Side-chain replacements in a minibinder against Caenorhabditis ATG12

Target, the ubiquitin-like protein ATG12: MSEIQPQDAPKLKPPKIRVRIDKIDDESGEVKKKNYDIKLSDTVAHFTATMRKVLRIPASDSLFFYIHERFSPSLDTTFEILARHYAEKDEKGKEVLHLKFSTTPVYG

Starting binder, 69 residues: SEEEEEEEAQYRRLEELAKQLLEENREVGETALEVVRESPSFYQIALDAILDAIEKQRRREGEEEEEEG

Folding the sequences together gives this model.
Amino acid sequence: MSEIQPQDAPKLKPPKIRVRIDKIDDESGEVKKKNYDIKLSDTVAHFTATMRKVLRIPASDSLFFYIHERFSPSLDTTFEILARHYAEKDEKGKEVLHLKFSTTPVYG
Amino acid sequence: SEEEEEEEAQYRRLEELAKQLLEENREVGETALEVVRESPSFYQIALDAILDAIEKQRRREGEEEEEEG
């Protein structure tokens, strides 16, 4: 006699995108990769402001984020738009958005 | 609710680390708490910042060169 499993109604979770960021260690110069889950409703502006605070970027330095190493999205762009257009699937099929940051502009 | 328990534990851990940091580096501790309260989706970023600041302070305390008071 098999038992019928109770039907679990899944709670709605805010949709998020996994964001991978290359972080440069101040002392060694090594690039360390960080993964953060960011809500699709957040914007580039909010993320950038948060990262400036957390990384303690001096006011004299700029902070740039790049997608595909060439495109810097506008501050009003949401992560929903970024994920829809630029997210890539990893080995397990999970969507990941890759961002790189720099304190110097890219001349290319 | 396993995700809810993990998030709650991470939030409590963040608060504990921030309190330690507030005694030694108030600005970093307040910034981390502000980030979490304004945007809970960024708690992972705030936690990384606090752990890094604590590690850097422990290294400075281990460098005992002067005893001027």
């Amino acid at each position: 006699m098999s038992e019928i499993q109770p039907q679990d109604a899944p709670k709605l979770k805010p949709p998020k995108i996994r964001v991978r960021i290359d972080k440069i260690d101040d002392e060694s110069g090594e690039v360390k990769k960080k993964n953060y889950d960011i809500k699709l409703s957040d914007t580039v502006a909010h993320f950038t402001a948060t990262m400036r605070k957390v990384l303690r970027i001096p006011a004299s330095d700029s902070l740039f984020f790049y997608i595909h190493e060439r495109f810097s999205p506008s501050l009003d762009t949401t992560f929903e738009i970024l994920a829809r257009h630029y997210a890539e699937k990893d080995e397990k099929g999970k969507e990941v958005l890759h961002l790189k940051f720099s304190t110097t502009p890219v001349y290319g | 609710s396993e995700e809810e328990e993990e998030e709650e534990a991470q939030y409590r851990r963040l608060e504990e680390l921030a309190k330690q940091l507030l005694e030694e580096n108030r600005e970093v501790g307040e910034t981390a708490l502000e980030v979490v309260r304004e945007s809970p989706s960024f708690y992972q970023i705030a936690l990384d910042a606090i752990l890094d600041a604590i590690e850097k302070q422990r290294r400075r305390e281990g460098e005992e060169e002067e005893e001027e008071g």

The site on the target includes a helical face, where F47, T50, M51 and V54 form a largely nonpolar patch bordered by H46, K53 and the loop residues D42 and R56. Neighbouring strands carry Y36, D37, I38 and K39, and a charged region includes K23, D25, E27, K32 and K34. All structures and binding effects described here come from computation, not measurement.

Each candidate is made from the best design so far and compared with it. Initially this is the starting binder, which has three helices and no reliably modelled position on the target.

Candidate 1 combines the loop replacements S39E and F42N with Q44I and K56H in helix 3. No contacts can be assigned to the original residues. The set renders the binder less potent in predicted binding. Its placement remains uncertain, so contacts cannot explain the decline.

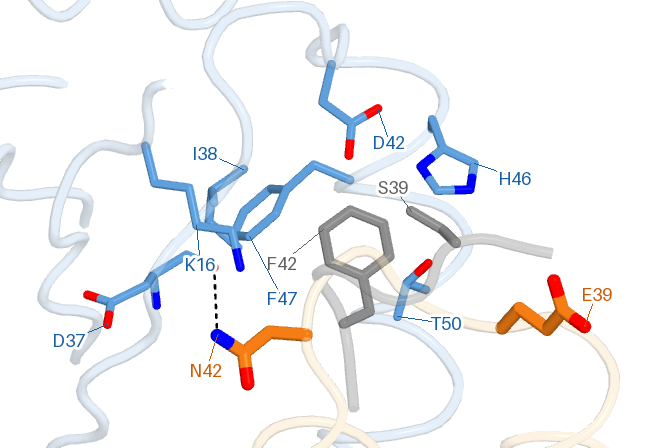
F42N and S39E near target D42, H46, F47 and T50, with old side chains gray, new ones orange and target residues blue. Dashes in these pictures mark polar contacts in a single prediction; the description keeps to bonds found in a majority of the models.

Candidate 2 makes only S41H, in the same binder loop. This replacement weakens the predicted interaction. Histidine is much larger than serine, but without a dependable pose there is no evidence of a particular clash.

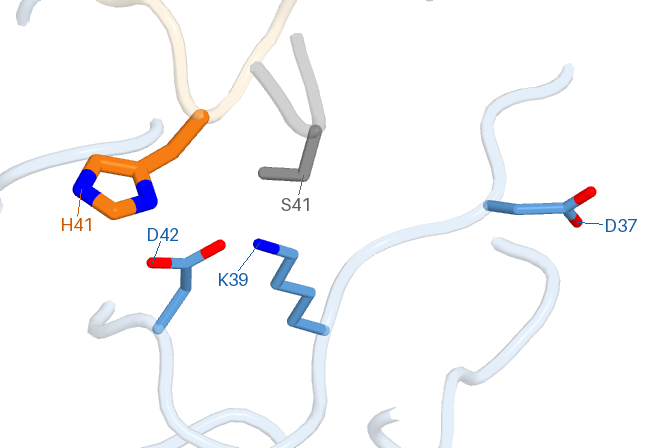
S41H with target D37, K39 and D42.

Candidate 3 carries N25G and F42M in loops, E27D in helix 2 and Q44S in helix 3. With these replacements, computed binding goes down. The binder still has no settled position, and the loss cannot be traced to any one change.

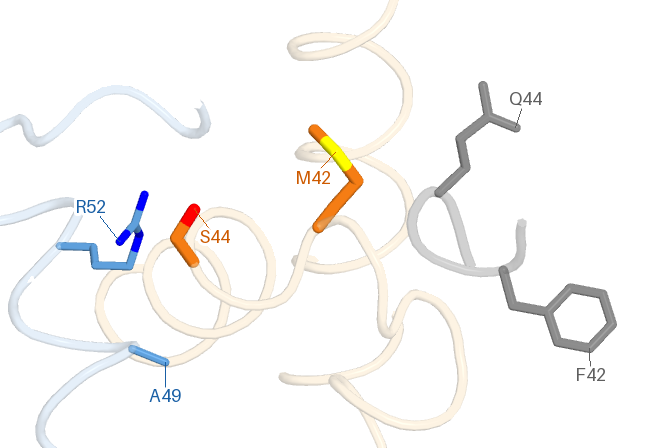
F42M and Q44S near target A49 and R52, with the old binder laid onto the new pose.

Candidate 4 makes Q44N and A49V in helix 3, shortening an amide and enlarging a small nonpolar residue. Predicted affinity increases relative to the start, and both are carried forward. The binder now has a defined pose, with V49 against target V54 and N44 grazing target Y36. Added hydrophobic contact may help, although the two replacements are not tested separately.

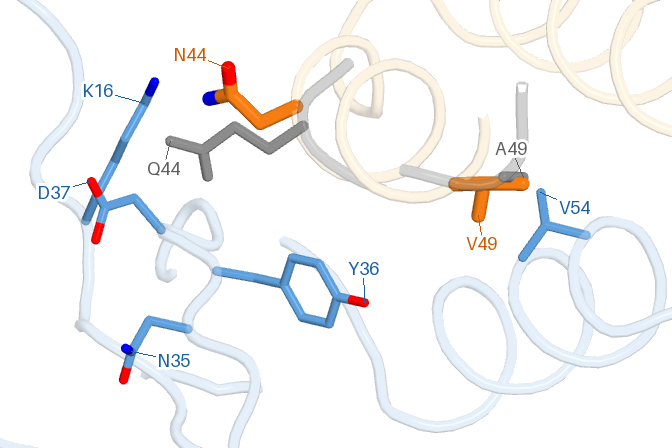
Q44N and A49V with target Y36, D37 and V54.

Candidate 5 combines E27Y, F42T, V49L and K56H. Binder E27 and K56 form salt bridges with target R56 and D25, respectively, while F42 rests on target H46, F47 and T50, and V49 on target V54. The combination renders the binder far less potent in the prediction, and the pose becomes unreliable. Removing charge pairs along with an aromatic ring plausibly takes away too much support.

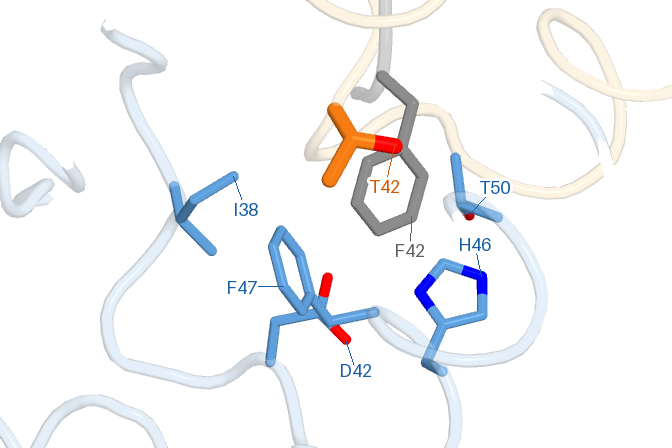
F42T with target I38, D42, H46, F47 and T50.

Candidate 6 makes D48N alone. This helix 3 aspartate forms a salt bridge with target K34 and a hydrogen bond with target Y36, lying against both. The replacement greatly weakens the modelled interaction and leaves no trustworthy pose. Asparagine keeps nearly the same shape and can still hydrogen bond, which suggests that the negative charge is what matters.

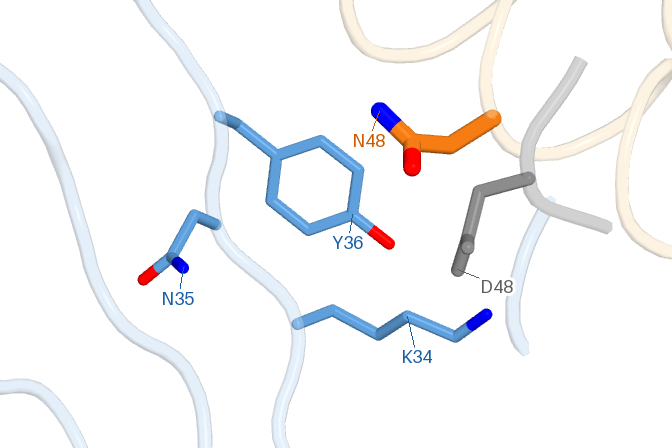
D48N with target K34, N35 and Y36.

Candidate 7 pairs V28T in helix 2 with D52F in helix 3. Binder V28 lies against target R56, and D52 just reaches target K32. When both are replaced, predicted binding drops sharply and placement becomes uncertain. A bulky ring may suit the lysine-rich surface less well than an acid, though the more polar threonine could also contribute.

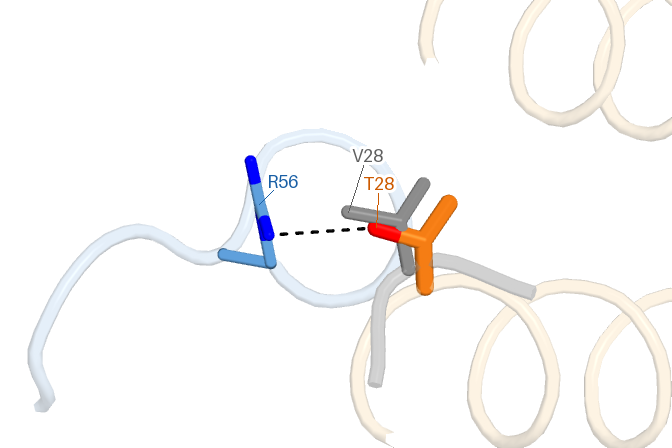
V28T with target R56.

Candidate 8 makes V28L and S41N, where the binder touches target R56 and K39, respectively. Computed affinity falls far below that of the best design so far, with no clear binding mode. Both side chains grow, so crowding is a possible cause.

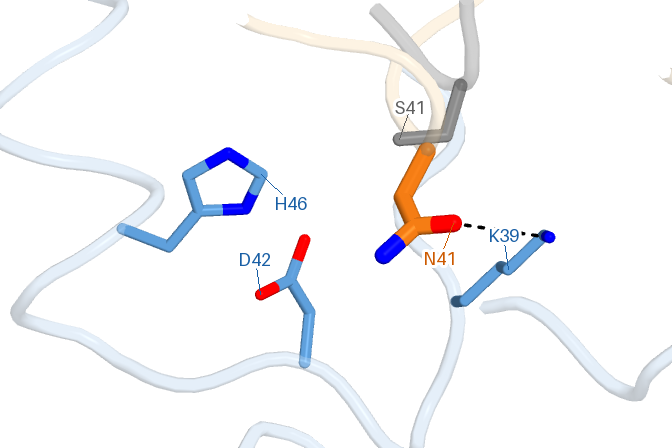
S41N with target K39, D42 and H46.

Candidate 9 carries E27A, T31V and E38D in helix 2, plus F42I. Binder E27 pairs with target R56, T31 and E38 meet target K53, and F42 covers target H46, F47 and T50. These replacements are predicted to render the binder much less potent, and its pose is no longer defined. Deleting one acid and shortening another may break salt bridges, while branched isoleucine may fit poorly in place of the ring.

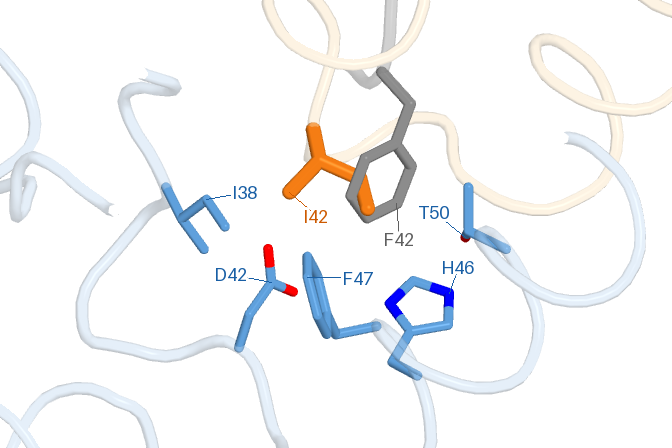
F42I with target H46, F47 and T50.

Candidate 10 combines T31I, F42L, V49L and R59E. The first three positions contact the target helix, at K53, around F47 and at V54, while binder R59 sits near the like-charged target K32. The set strongly weakens the predicted interaction and leaves placement unresolved. Any relief of repulsion may be outweighed by altered packing.

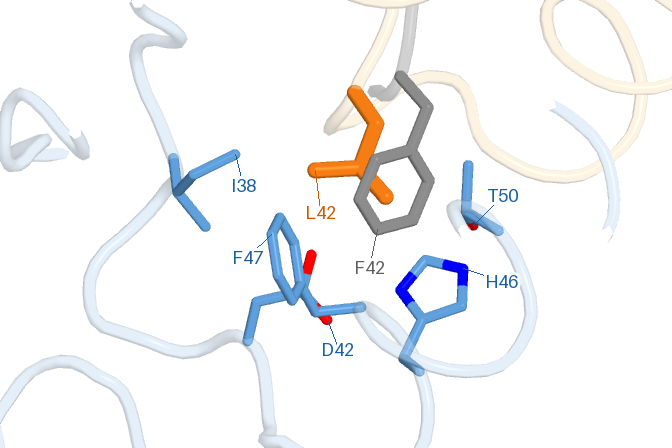
F42L with target H46, F47 and T50.

Candidate 11 makes V49Y alone, at the valine that touches target V54. With this replacement, predicted binding goes up, and it is retained. Y49 keeps that contact and adds a hydrogen bond to target R56. Binder I45 gains contact with target T50, while binder E27 and V35 lose theirs with target R56 and K53. Tyrosine probably suits this edge of the patch because it offers both a ring for packing and a polar tip.

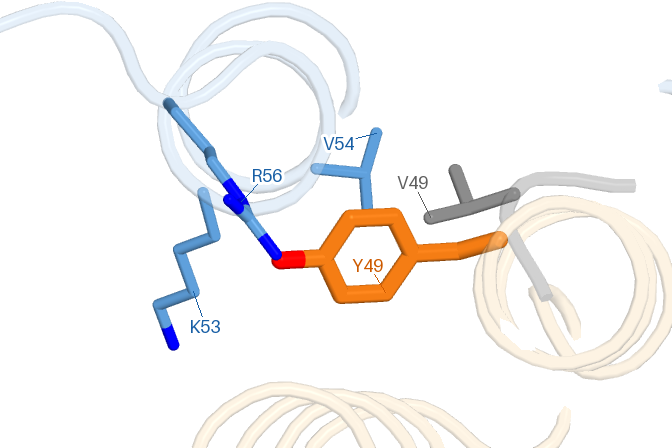
V49Y with target K53, V54 and R56.

Candidate 12 makes I54L in binder helix 3, at a position with no persistent target contact. Predicted affinity decreases greatly. Leucine does not engage the target either, but binder S39 loses its hydrogen bond to target H46. The effect appears indirect, perhaps arising from how the binder's helices fit together.

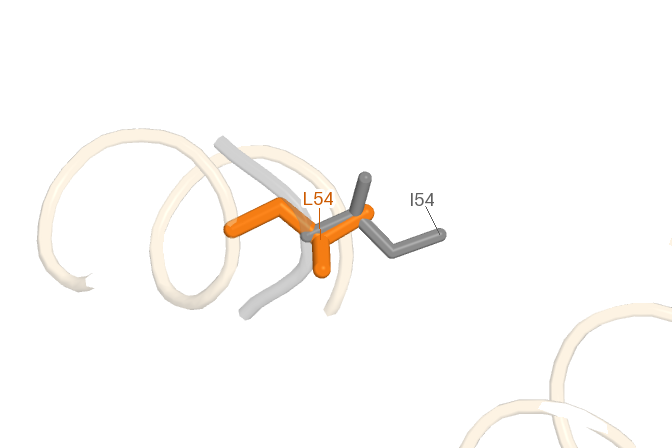
I54L, with no target residue close enough to draw.

Candidate 13 pairs V35I in helix 2 with K56E. Binder V35 rests on target T50, and K56 has no stable partner in the current model. The pair renders the binder far less potent in computed binding. I35 shifts to target K53, which binder E34 also now touches, while binder S39 loses its bond to target H46 and D48 its packing against target K34. An acid at position 56 may be unfavorable near target D25 and E27, but its effect is not isolated.

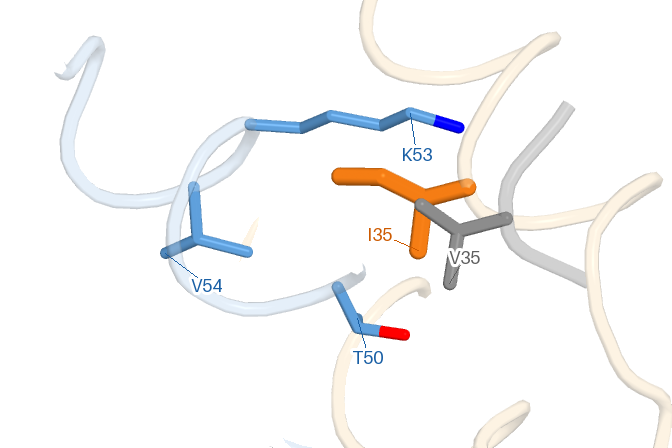
V35I with target T50, K53 and V54.

Candidate 14 combines E23P, V35I, F42M and N44S. The binder's loop residue E23 has no regular target contact, V35 touches target T50, F42 spans target I38, D42, H46, F47 and T50, and N44 brushes target Y36. Together the replacements strengthen the predicted interaction, and all are carried forward.

I35 now reaches both target T50 and K53, M42 keeps the ring's partners except I38, and S44 hydrogen bonds to the backbone of target D37. Binder I45 takes up target I38, and binder E3 and D52 gain salt bridges with target K39 and K34. Binder T31 leaves target K53, and D48 loses its hydrogen bond to target Y36. Flexible methionine and compact serine may allow a closer fit. However, both appear in candidate 3, as I35 does in candidate 13, so any benefit seems to depend on the surrounding sequence.

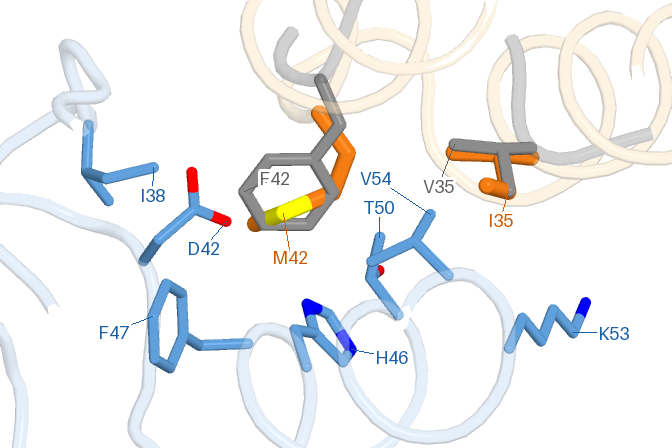
F42M and V35I with target H46, F47, T50 and K53.

Candidate 15 carries E38L, M42L, D48H and E55R. Binder E38 and D48 pair with target K53 and K34, E55 lightly contacts target K32, and M42 lies on target D42, H46, F47 and T50. With these changes, modelled binding falls steeply and no reliable pose remains. Removing acids that face lysines is a likely cause, consistent with D48N.

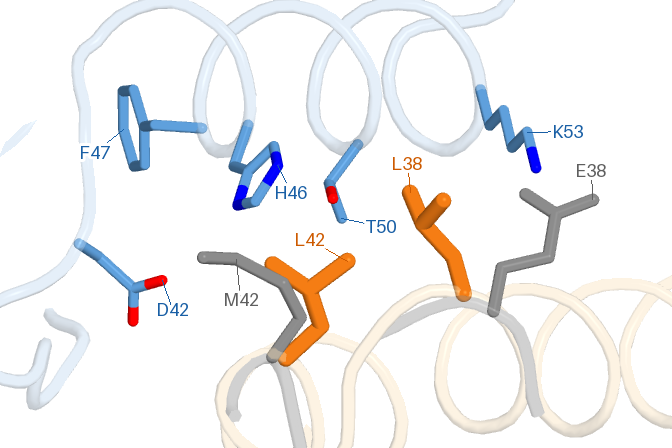
E38L and M42L near target H46, F47, T50 and K53, with the variant laid onto the earlier design's pose.

Candidate 16 makes E2P, E61A, E66A and G69Q toward the binder's ends, where none of the old residues steadily touches the target. Predicted affinity increases, and the set is kept. The new residues also make no lasting contact, and binder E3 loses its salt bridge with target K39. The contacts do not explain this gain.

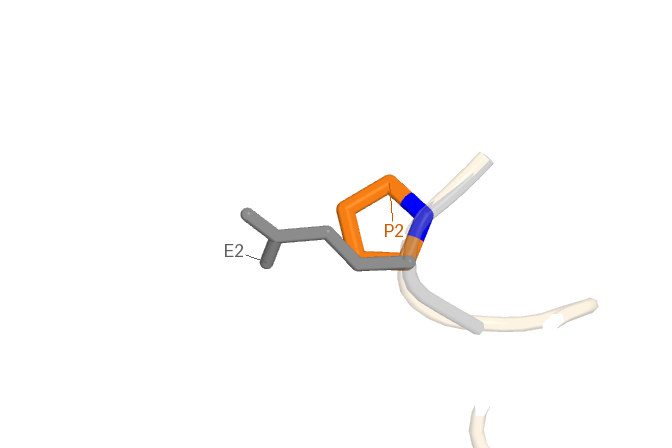
E2P, with the old binder laid onto the new pose and no target residue close enough to draw.

Candidate 17 combines V28Q, E34K, K56E and R59L. Binder V28 and E34 skim target R56 and K53. Binder K56 and R59 both form salt bridges with target D25, and K56 also lies against target E27 and near target K23. The replacements render the binder less potent in predicted binding. Q28 keeps a marginal contact, the other new residues disengage, and binder E55 loses its salt bridge with target K32. Loss of the positive charges facing target D25 probably contributes.

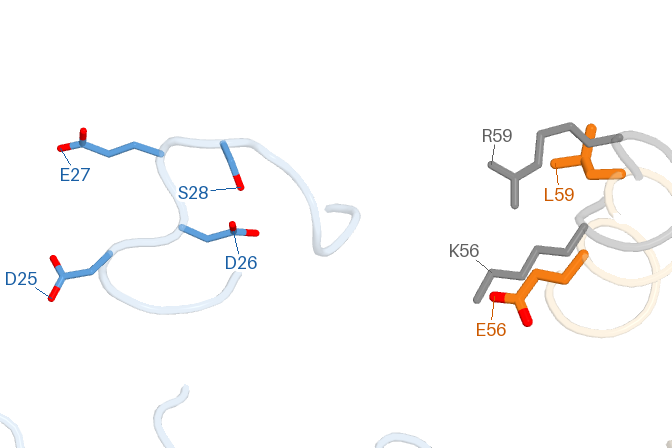
K56E and R59L with target D25, D26, E27 and S28.

The best design overall is candidate 16, predicted to bind far better than the start. It differs from the start by E2P, E23P, V35I, F42M, Q44S, A49Y, E61A, E66A and G69Q.

Final sequence: SPEEEEEEAQYRRLEELAKQLLPENREVGETALEIVRESPSMYSIALDYILDAIEKQRRRAGEEEAEEQ

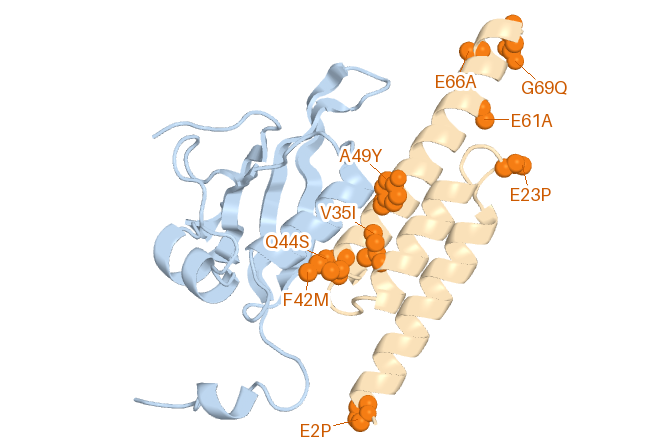
The final complex, with the target pale blue, the binder pale orange and side chains that differ from the start as orange spheres.

The predictions favor a binder with a nonpolar center, in which I35, M42 and I45 cover the target helix around T50 and I45 extends to target Y36 and I38. At binder position 49 they favor tyrosine over valine, combining contact with target V54 and a hydrogen bond to target R56. Small polar side chains line this center, with binder S39, S41 and S44 hydrogen bonding to target H46, D42 and the D37 backbone, respectively.

Around the center, the predictions favor complementary charges. The clearest case is an acid at binder position 48, facing target K34. Binder E38, D52 and E55 add acids toward target K53, K34 and K32, while binder K56, R59 and R60 supply bases toward target D25 and E27. The predictions disfavor neutralizing D48, placing histidine at position 41, and exchanging binder I54 for leucine, even though it lies outside the interface. Less certainly, because the evidence comes from combined replacements, they disfavor removing the other paired charges or placing asparagine, threonine, isoleucine or leucine at binder position 42.